# A minibinder for a MerR-family transcriptional regulator

Our target is a MerR-family transcriptional regulator from Lactobacillaceae, possibly just one domain of it: MKISEIAKLTGTPISTIRYYDDLGLLCSVQRNQQQQREFSEEDVVWLKKLKKLHASGLTLGTLAQYVCISDQDKSARIKRQELLLRQKNKILADMDQLRDALSVIDDEIDSPTFFEK

We begin with this 68-residue minibinder: MDYEREGKAVFREFDAAGRIMTPRHQRPLSAYYQALDAYKAAGGEDRPEALRRLERAYRRMARELRAN

A model of the two together, with the target as the first chain:
């Protein structure tokens, strides 16, 4: 399908789809004899999944390193797992920082400043 | 200057900063891609003007993507 069709199906502007392609996120995209990008139904499914993975805190550049590796390559499966584990650990570290920040606020609520008795 | 390559560098910088493409960014991005396509299609006497338009579109796009 043409870029205008996948833009409609995914609700994604054409310029944003080209931006994703330039970042290396669309490794199955081919050009026809007129140098126009051609997309598949798999690309529609992938664009929708991409938004979810990006929302988890992964950069598009990091996702590009992972998405263009063959699924049959065992080292690709290991690299993808390592990517996801690193992101999980970053999320856990952020949760620890938020917990510590919350503790500081709780301490101030429980022990008012010198403006109170 | 290779404005296609430089545009990709701007894109990588934007993404690495954790930023998300919004409608504000989409207009200059679209203009950049239109100017890039026009430059690639331009030949002969039209090519210098197409390059100047691409440079302007690139600079506007890069400014908007680097701004907060």
């Amino acid at each position: 399908m043409k870029i205008s069709e996948i833009a409609k199906l995914t609700g994604t502007p054409i310029s944003t789809i080209r931006y994703y392609d330039d970042l290396g996120l669309l490794c199955s995209v081919q050009r026809n004899q007129q140098q126009q990008r051609e997309f598949s139904e798999e690309d529609v499914v992938w664009l929708k999944k991409l938004k979810k993975l990006h929302a988890s805190g992964l950069t598009l550049g990091t996702l590009a390193q992972y998405v263009c590796i063959s699924d049959q390559d065992k080292s690709a499966r290991i690299k993808r797992q390592e990517l996801l584990l690193r992101q999980k650990n970053k999320i856990l570290a952020d949760m620890d920082q938020l917990r510590d920040a919350l503790s500081v606020i709780d301490d101030e609520i429980d022990s008012p400043t010198f403006f109170e008795k | 200057m290779d404005y296609e390559r430089e545009g990709k560098a701007v894109f990588r910088e934007f993404d690495a900063a954790g930023r998300i493409m919004t409608p504000r960014h989409q207009r200059p991005l679209s203009a950049y891609y239109q100017a890039l396509d026009a430059y690639k299609a331009a030949g002969g006497e039209d090519r210098p003007e197409a390059l100047r338009r691409l440079e302007r579109a690139y600079r506007r796009m890069a400014r908007e993507l680097r701004a907060n």

The site is mostly helical, taking in the target's Ser15, Thr16, Arg18, Tyr19, Asp22, Leu23, His54, Leu60 and Gly61, with Pro13 and Thr59 in loops. The binder meets it with its first two helices and the loop between them.

All structures here are models, and every effect on binding is a computed estimate that no experiment has tested. Each candidate carries one or more binder replacements and is compared with the parent sequence, the best design up to that point.

## Around the target's Pro13 and Ser15

We start with R19K + L29Y + S30D, and the predicted effect is strongly negative. In the parent, the binder's loop residue Arg19 grazes target His54, while on helix 2, Leu29 rests against target Ser15 and Ser30 just reaches it. The candidate has no reliable pose. Tyrosine may be too bulky at 29, but we cannot separate the three replacements.

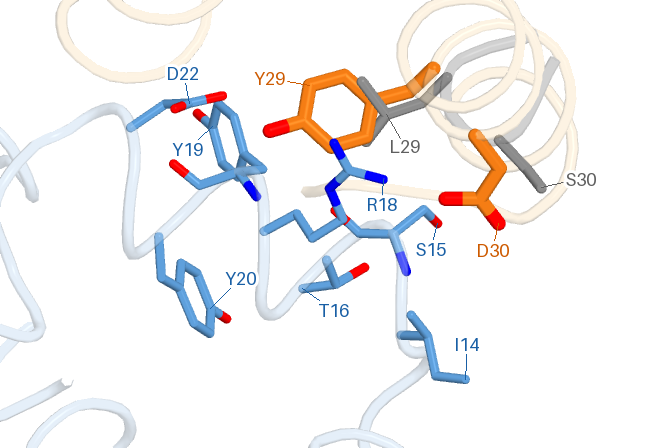
L29Y and S30D, laid onto the parent's pose near target Ser15 and Tyr19, with old side chains gray, new ones orange and target residues blue. Only one of the repeated predictions is pictured each time, with dashes for its possible hydrogen bonds; the text follows the consensus of the predictions, so the two can differ.

A16V + Q26R also has a strongly negative predicted effect. The binder's Ala16, on helix 1, brushes target Thr59, and its Gln26, on helix 2, lies against target Pro13. With a branched valine and a long, charged arginine there, the model cannot place the binder confidently. Either could be responsible.

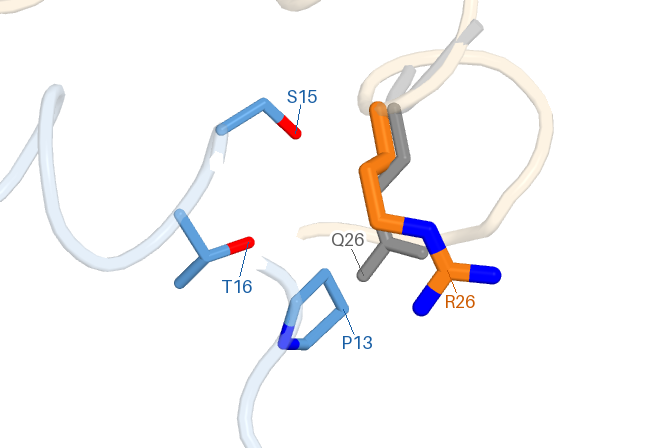
Q26R on the parent's pose, beside target Pro13, Ser15 and Thr16.

For Q26K + L29E, the prediction is sharply negative, with no trustworthy pose. Both replacements put charges where neutral side chains meet target Pro13 and Ser15. Shielding a charge from water is costly, which may matter at either position.

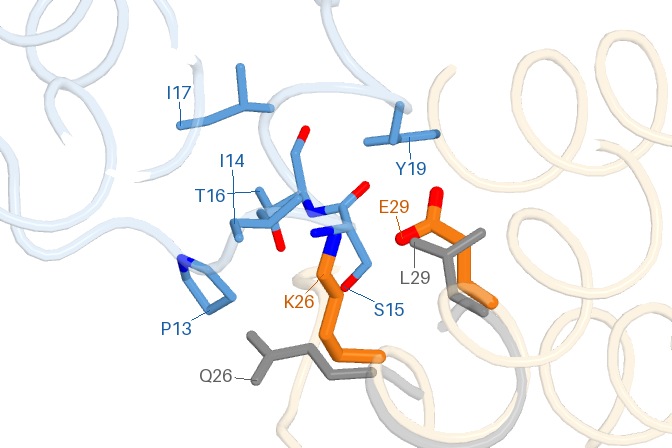
Q26K and L29E on the parent's pose, near target Pro13, Ser15 and Tyr19.

## The binder's Asp15 and the length of helix 2

Next comes D15E + Q26H + Y33L, whose predicted effect is strongly negative. The binder's Asp15, on helix 1, packs against target Thr59 and Leu60 and hydrogen-bonds to the backbone of Leu60 and Gly61. Its Tyr33, on helix 2, lies against target Ser15, Arg18 and Asp22, and hydrogen-bonds to Asp22 and the backbone of Arg18 and Tyr19. Both networks change along with the contact at target Pro13, and no dependable pose emerges.

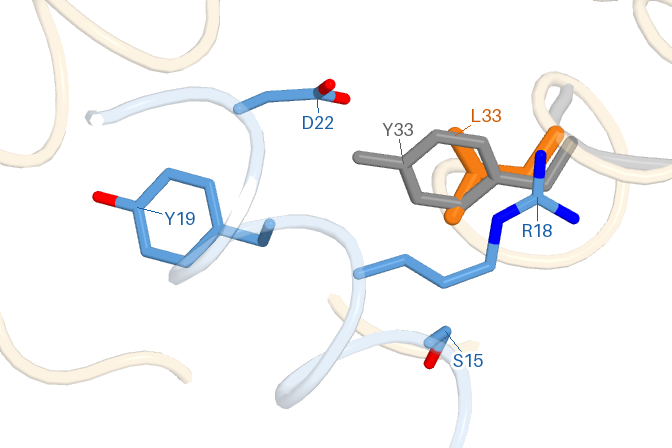
Y33L on the parent's pose, among target Ser15, Arg18, Tyr19 and Asp22.

With P28A, the predicted effect is positive. Neither residue makes lasting contact with the target, so the interface does not explain the gain. Proline lacks a backbone amide hydrogen, and alanine may simply suit helix 2 better. This candidate becomes the parent sequence.

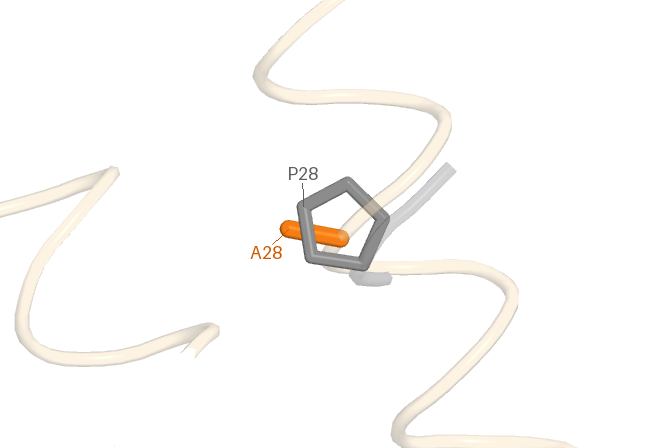
P28A, with no target residue near enough to draw.

D15E alone has a large negative predicted effect, leaving the binder without a convincing pose. Glutamate keeps the charge and adds just one methylene. I infer that reach matters: aspartate holds its carboxylate at a suitable distance from the backbone of target Leu60 and Gly61.

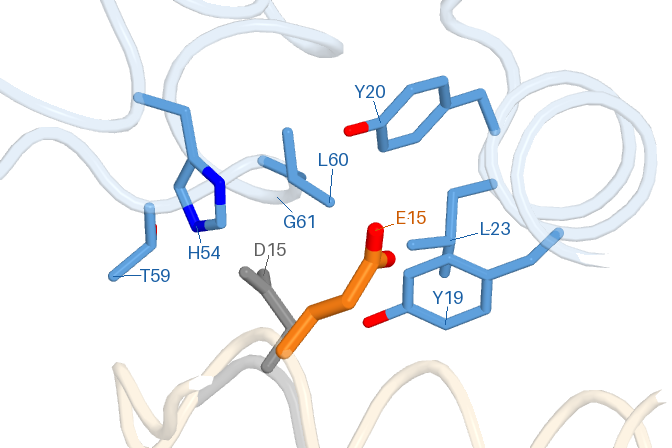
D15E on the parent's pose, near target Thr59, Leu60 and Gly61.

R5E + S30D comes out positive in the prediction. Binder position 5, on helix 1, stays clear of the target, but Asp30 turns serine's glancing contact into a hydrogen bond with target Ser15. Elsewhere, the binder's Arg12 now packs against target Leu23, and its Glu4 approaches the like-charged target Asp22. The new bond plausibly helps, though neither replacement is tested alone. We carry both forward, and learn that Asp30 can be tolerated, despite the first candidate.

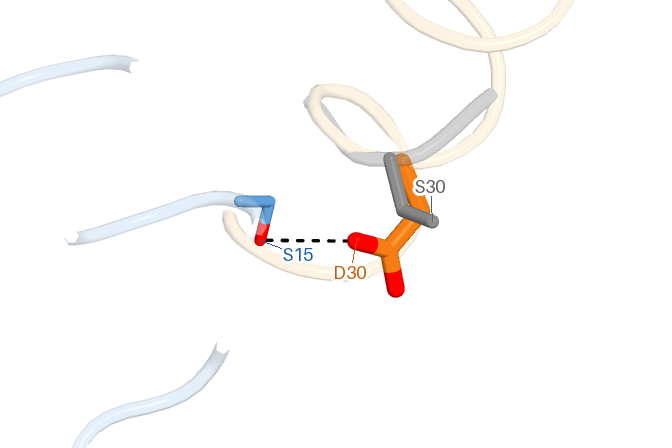
S30D beside target Ser15.

Now take R12A + Y33F: the predicted effect is strongly negative, and the pose becomes uncertain. Alanine lacks the long chain that binder Arg12 lays against target Leu23. Phenylalanine keeps the ring at 33 but drops the hydroxyl, its side chain's means of hydrogen bonding. Either loss could explain the result.

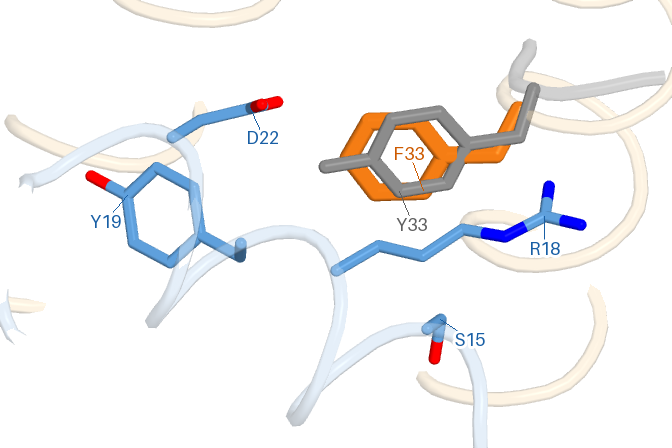
Y33F with target Ser15, Arg18, Tyr19 and Asp22.

D15F + D30N + Y33L gives a heavily negative prediction, with no settled pose. The hydrophobic side chains at binder positions 15 and 33 cannot supply the old hydrogen bonds, while asparagine removes the charge facing target Ser15. We cannot apportion the damage.

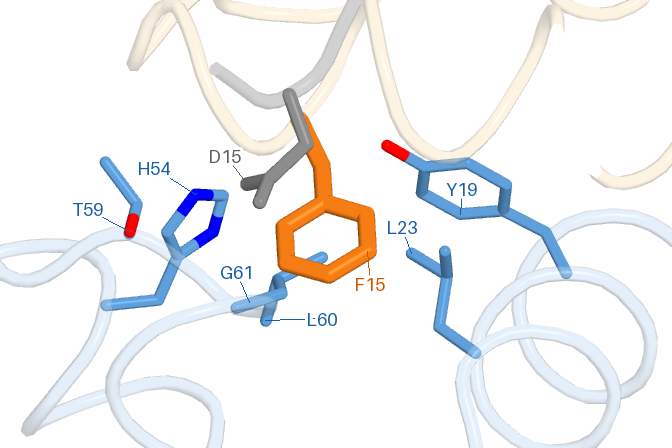
D15F on the parent's pose, near target Thr59, Leu60 and Gly61.

For L29F by itself, the predicted effect is strongly negative. In this parent, binder Leu29 fits against both Ser15 and Tyr19 of the target; with phenylalanine, no reliable pose appears. Hydrophobicity is apparently not enough, and a rigid ring may fit poorly, as we suspected for tyrosine.

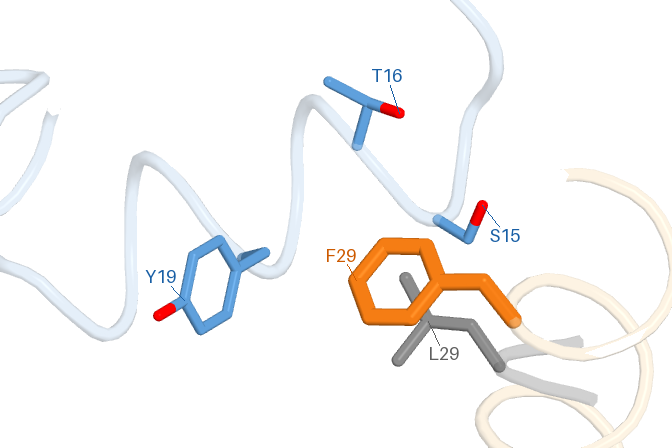
L29F beside target Ser15, Thr16 and Tyr19.

## Around the target's Tyr19 and Asp22

G7A + A9I + L65F has a positive predicted effect. Binder positions 7 and 9, on helix 1, have no steady target contact before or after. On helix 3, Phe65 just reaches target Tyr19, where leucine had no regular contact. The binder's Glu4 also no longer sits close to target Asp22. Less repulsion, or a firmer helix with alanine replacing glycine, might contribute. All three replacements enter the parent sequence.

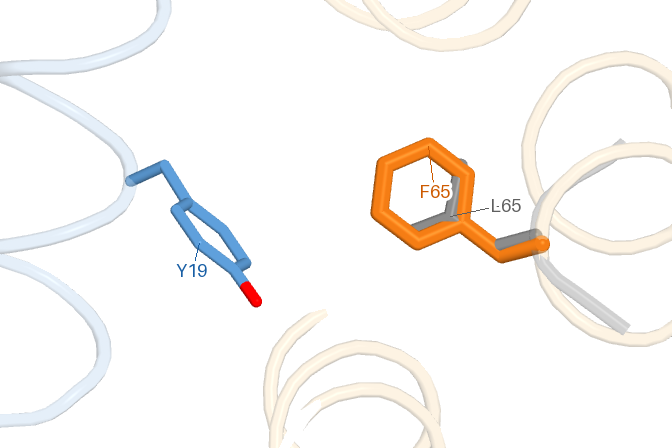
L65F near target Tyr19.

With F11Y + D30Y + L36T, the predicted effect is strongly negative. The binder adopts a different pose. Its Phe11, on helix 1, packs against target Tyr19, Asp22 and Leu23; Tyr11 trades Leu23 for Arg18 and hydrogen-bonds to Asp22 and the Arg18 backbone. Binder Tyr30 gives up the bond to target Ser15 for packing and a backbone bond at Leu23, and Thr36 loses leucine's light touch on target Arg18. New hydrogen bonds, then, need not mean a better design.

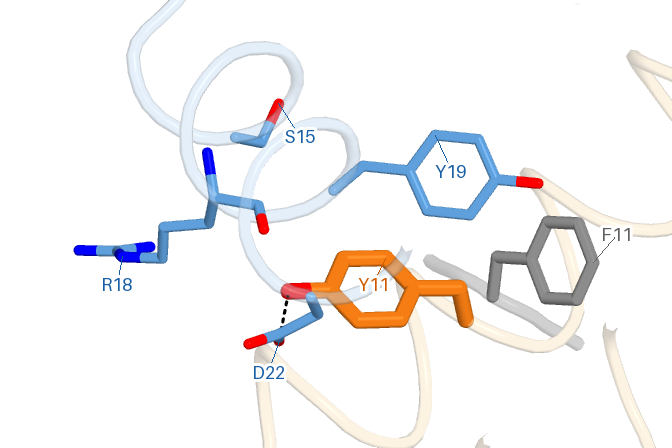
F11Y with target Arg18, Tyr19 and Asp22, the old binder laid onto the new pose.

The prediction for F11Y + L29G is also strongly negative, this time without a credible pose. Glycine removes the side chain resting on target Ser15 and Tyr19 and may loosen helix 2. The hydroxyl at binder position 11 could hurt too, but we never see it alone.

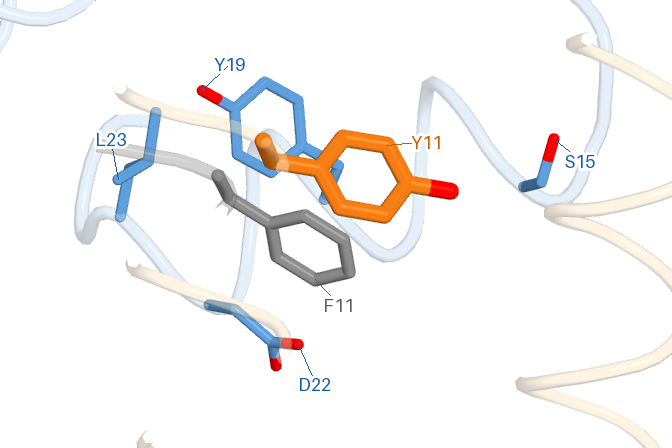
F11Y with target Tyr19, Asp22 and Leu23.

Y33D produces a large negative predicted effect, and the model finds no secure placement. Aspartate lacks the ring that covers target Ser15 and Arg18, is probably too short for tyrosine's hydrogen bonds, and may repel target Asp22.

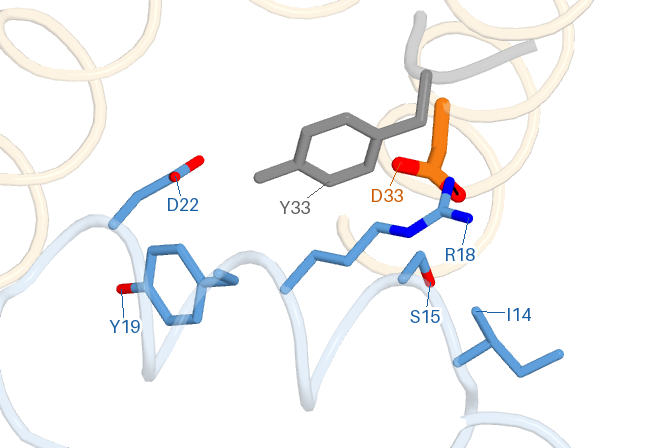
Y33D among target Ser15, Arg18, Tyr19 and Asp22.

For A7G + F11L, the predicted effect is negative, though less severely. Binder Leu11 keeps the contact with target Tyr19 but loses Asp22 and Leu23, suggesting that the broader ring covers this patch better. Returning to glycine at 7, away from the target, may also weaken helix 1.

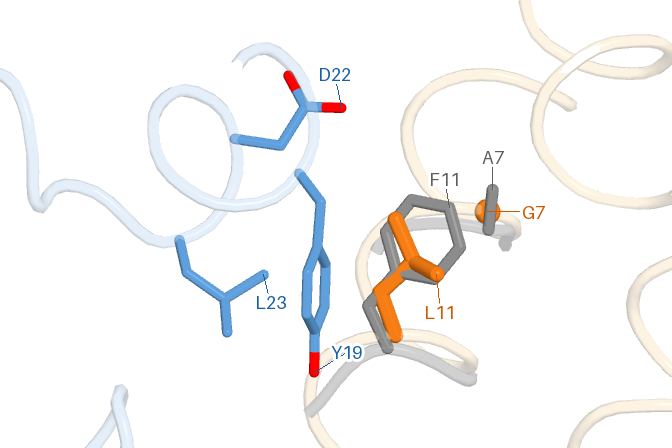
F11L and A7G, with target Tyr19, Asp22 and Leu23.

K8I + Y33T is strongly negative in the prediction. On binder helix 1, Ile8 packs against target Asp22 as lysine does, but without the complementary charge. Thr33 still touches target Ser15 and Arg18, yet all of tyrosine's hydrogen bonds vanish, and binder Phe11 loses target Leu23. A hydroxyl on a short side chain seems a poor substitute, although Ile8 may share the blame.

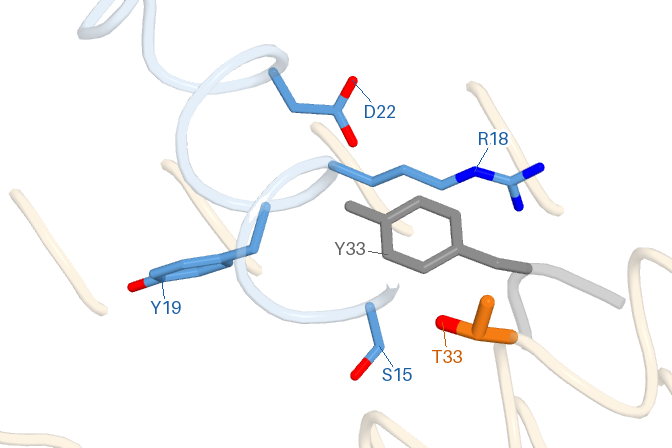
Y33T with target Ser15, Arg18, Tyr19 and Asp22.

## The interface as a whole

The best design combines R5E + G7A + A9I + P28A + S30D + L65F: MDYEEEAKIVFREFDAAGRIMTPRHQRALDAYYQALDAYKAAGGEDRPEALRRLERAYRRMAREFRAN

Its predicted binding is far better than at the start, and its modeled interface is confident.

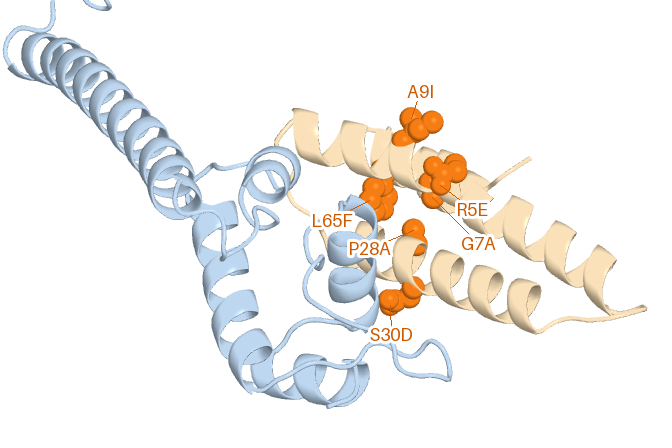
The whole final complex, with the target pale blue, the binder pale orange and side chains that differ from the start as orange spheres.

So what does this target want? The predictions favor a short carboxylate at binder position 15, facing the backbone of target Leu60 and Gly61, and tyrosine at 33, combining packing with hydrogen bonds around target Arg18, Tyr19 and Asp22. They favor phenylalanine at 11 across target Tyr19, Asp22 and Leu23, and a medium-sized aliphatic leucine at 29 against target Ser15 and Tyr19.

Around these, the favored binder has Asp30 bonding to target Ser15, and a neutral Gln26 that packs on target Pro13 and now hydrogen-bonds to Ser15 and Thr16. Its Lys8 meets target Asp22, its Met21 rests on target Tyr19, and its Asp37 forms a salt bridge with target Arg18, though none of these is tested alone.

The predictions argue against lengthening Asp15, putting a ring at 29 or shortening Tyr33, and, less directly, against charge at 26 or changing Phe11. They favor keeping those central contacts and seeking gains at the rim and within the binder's own helices.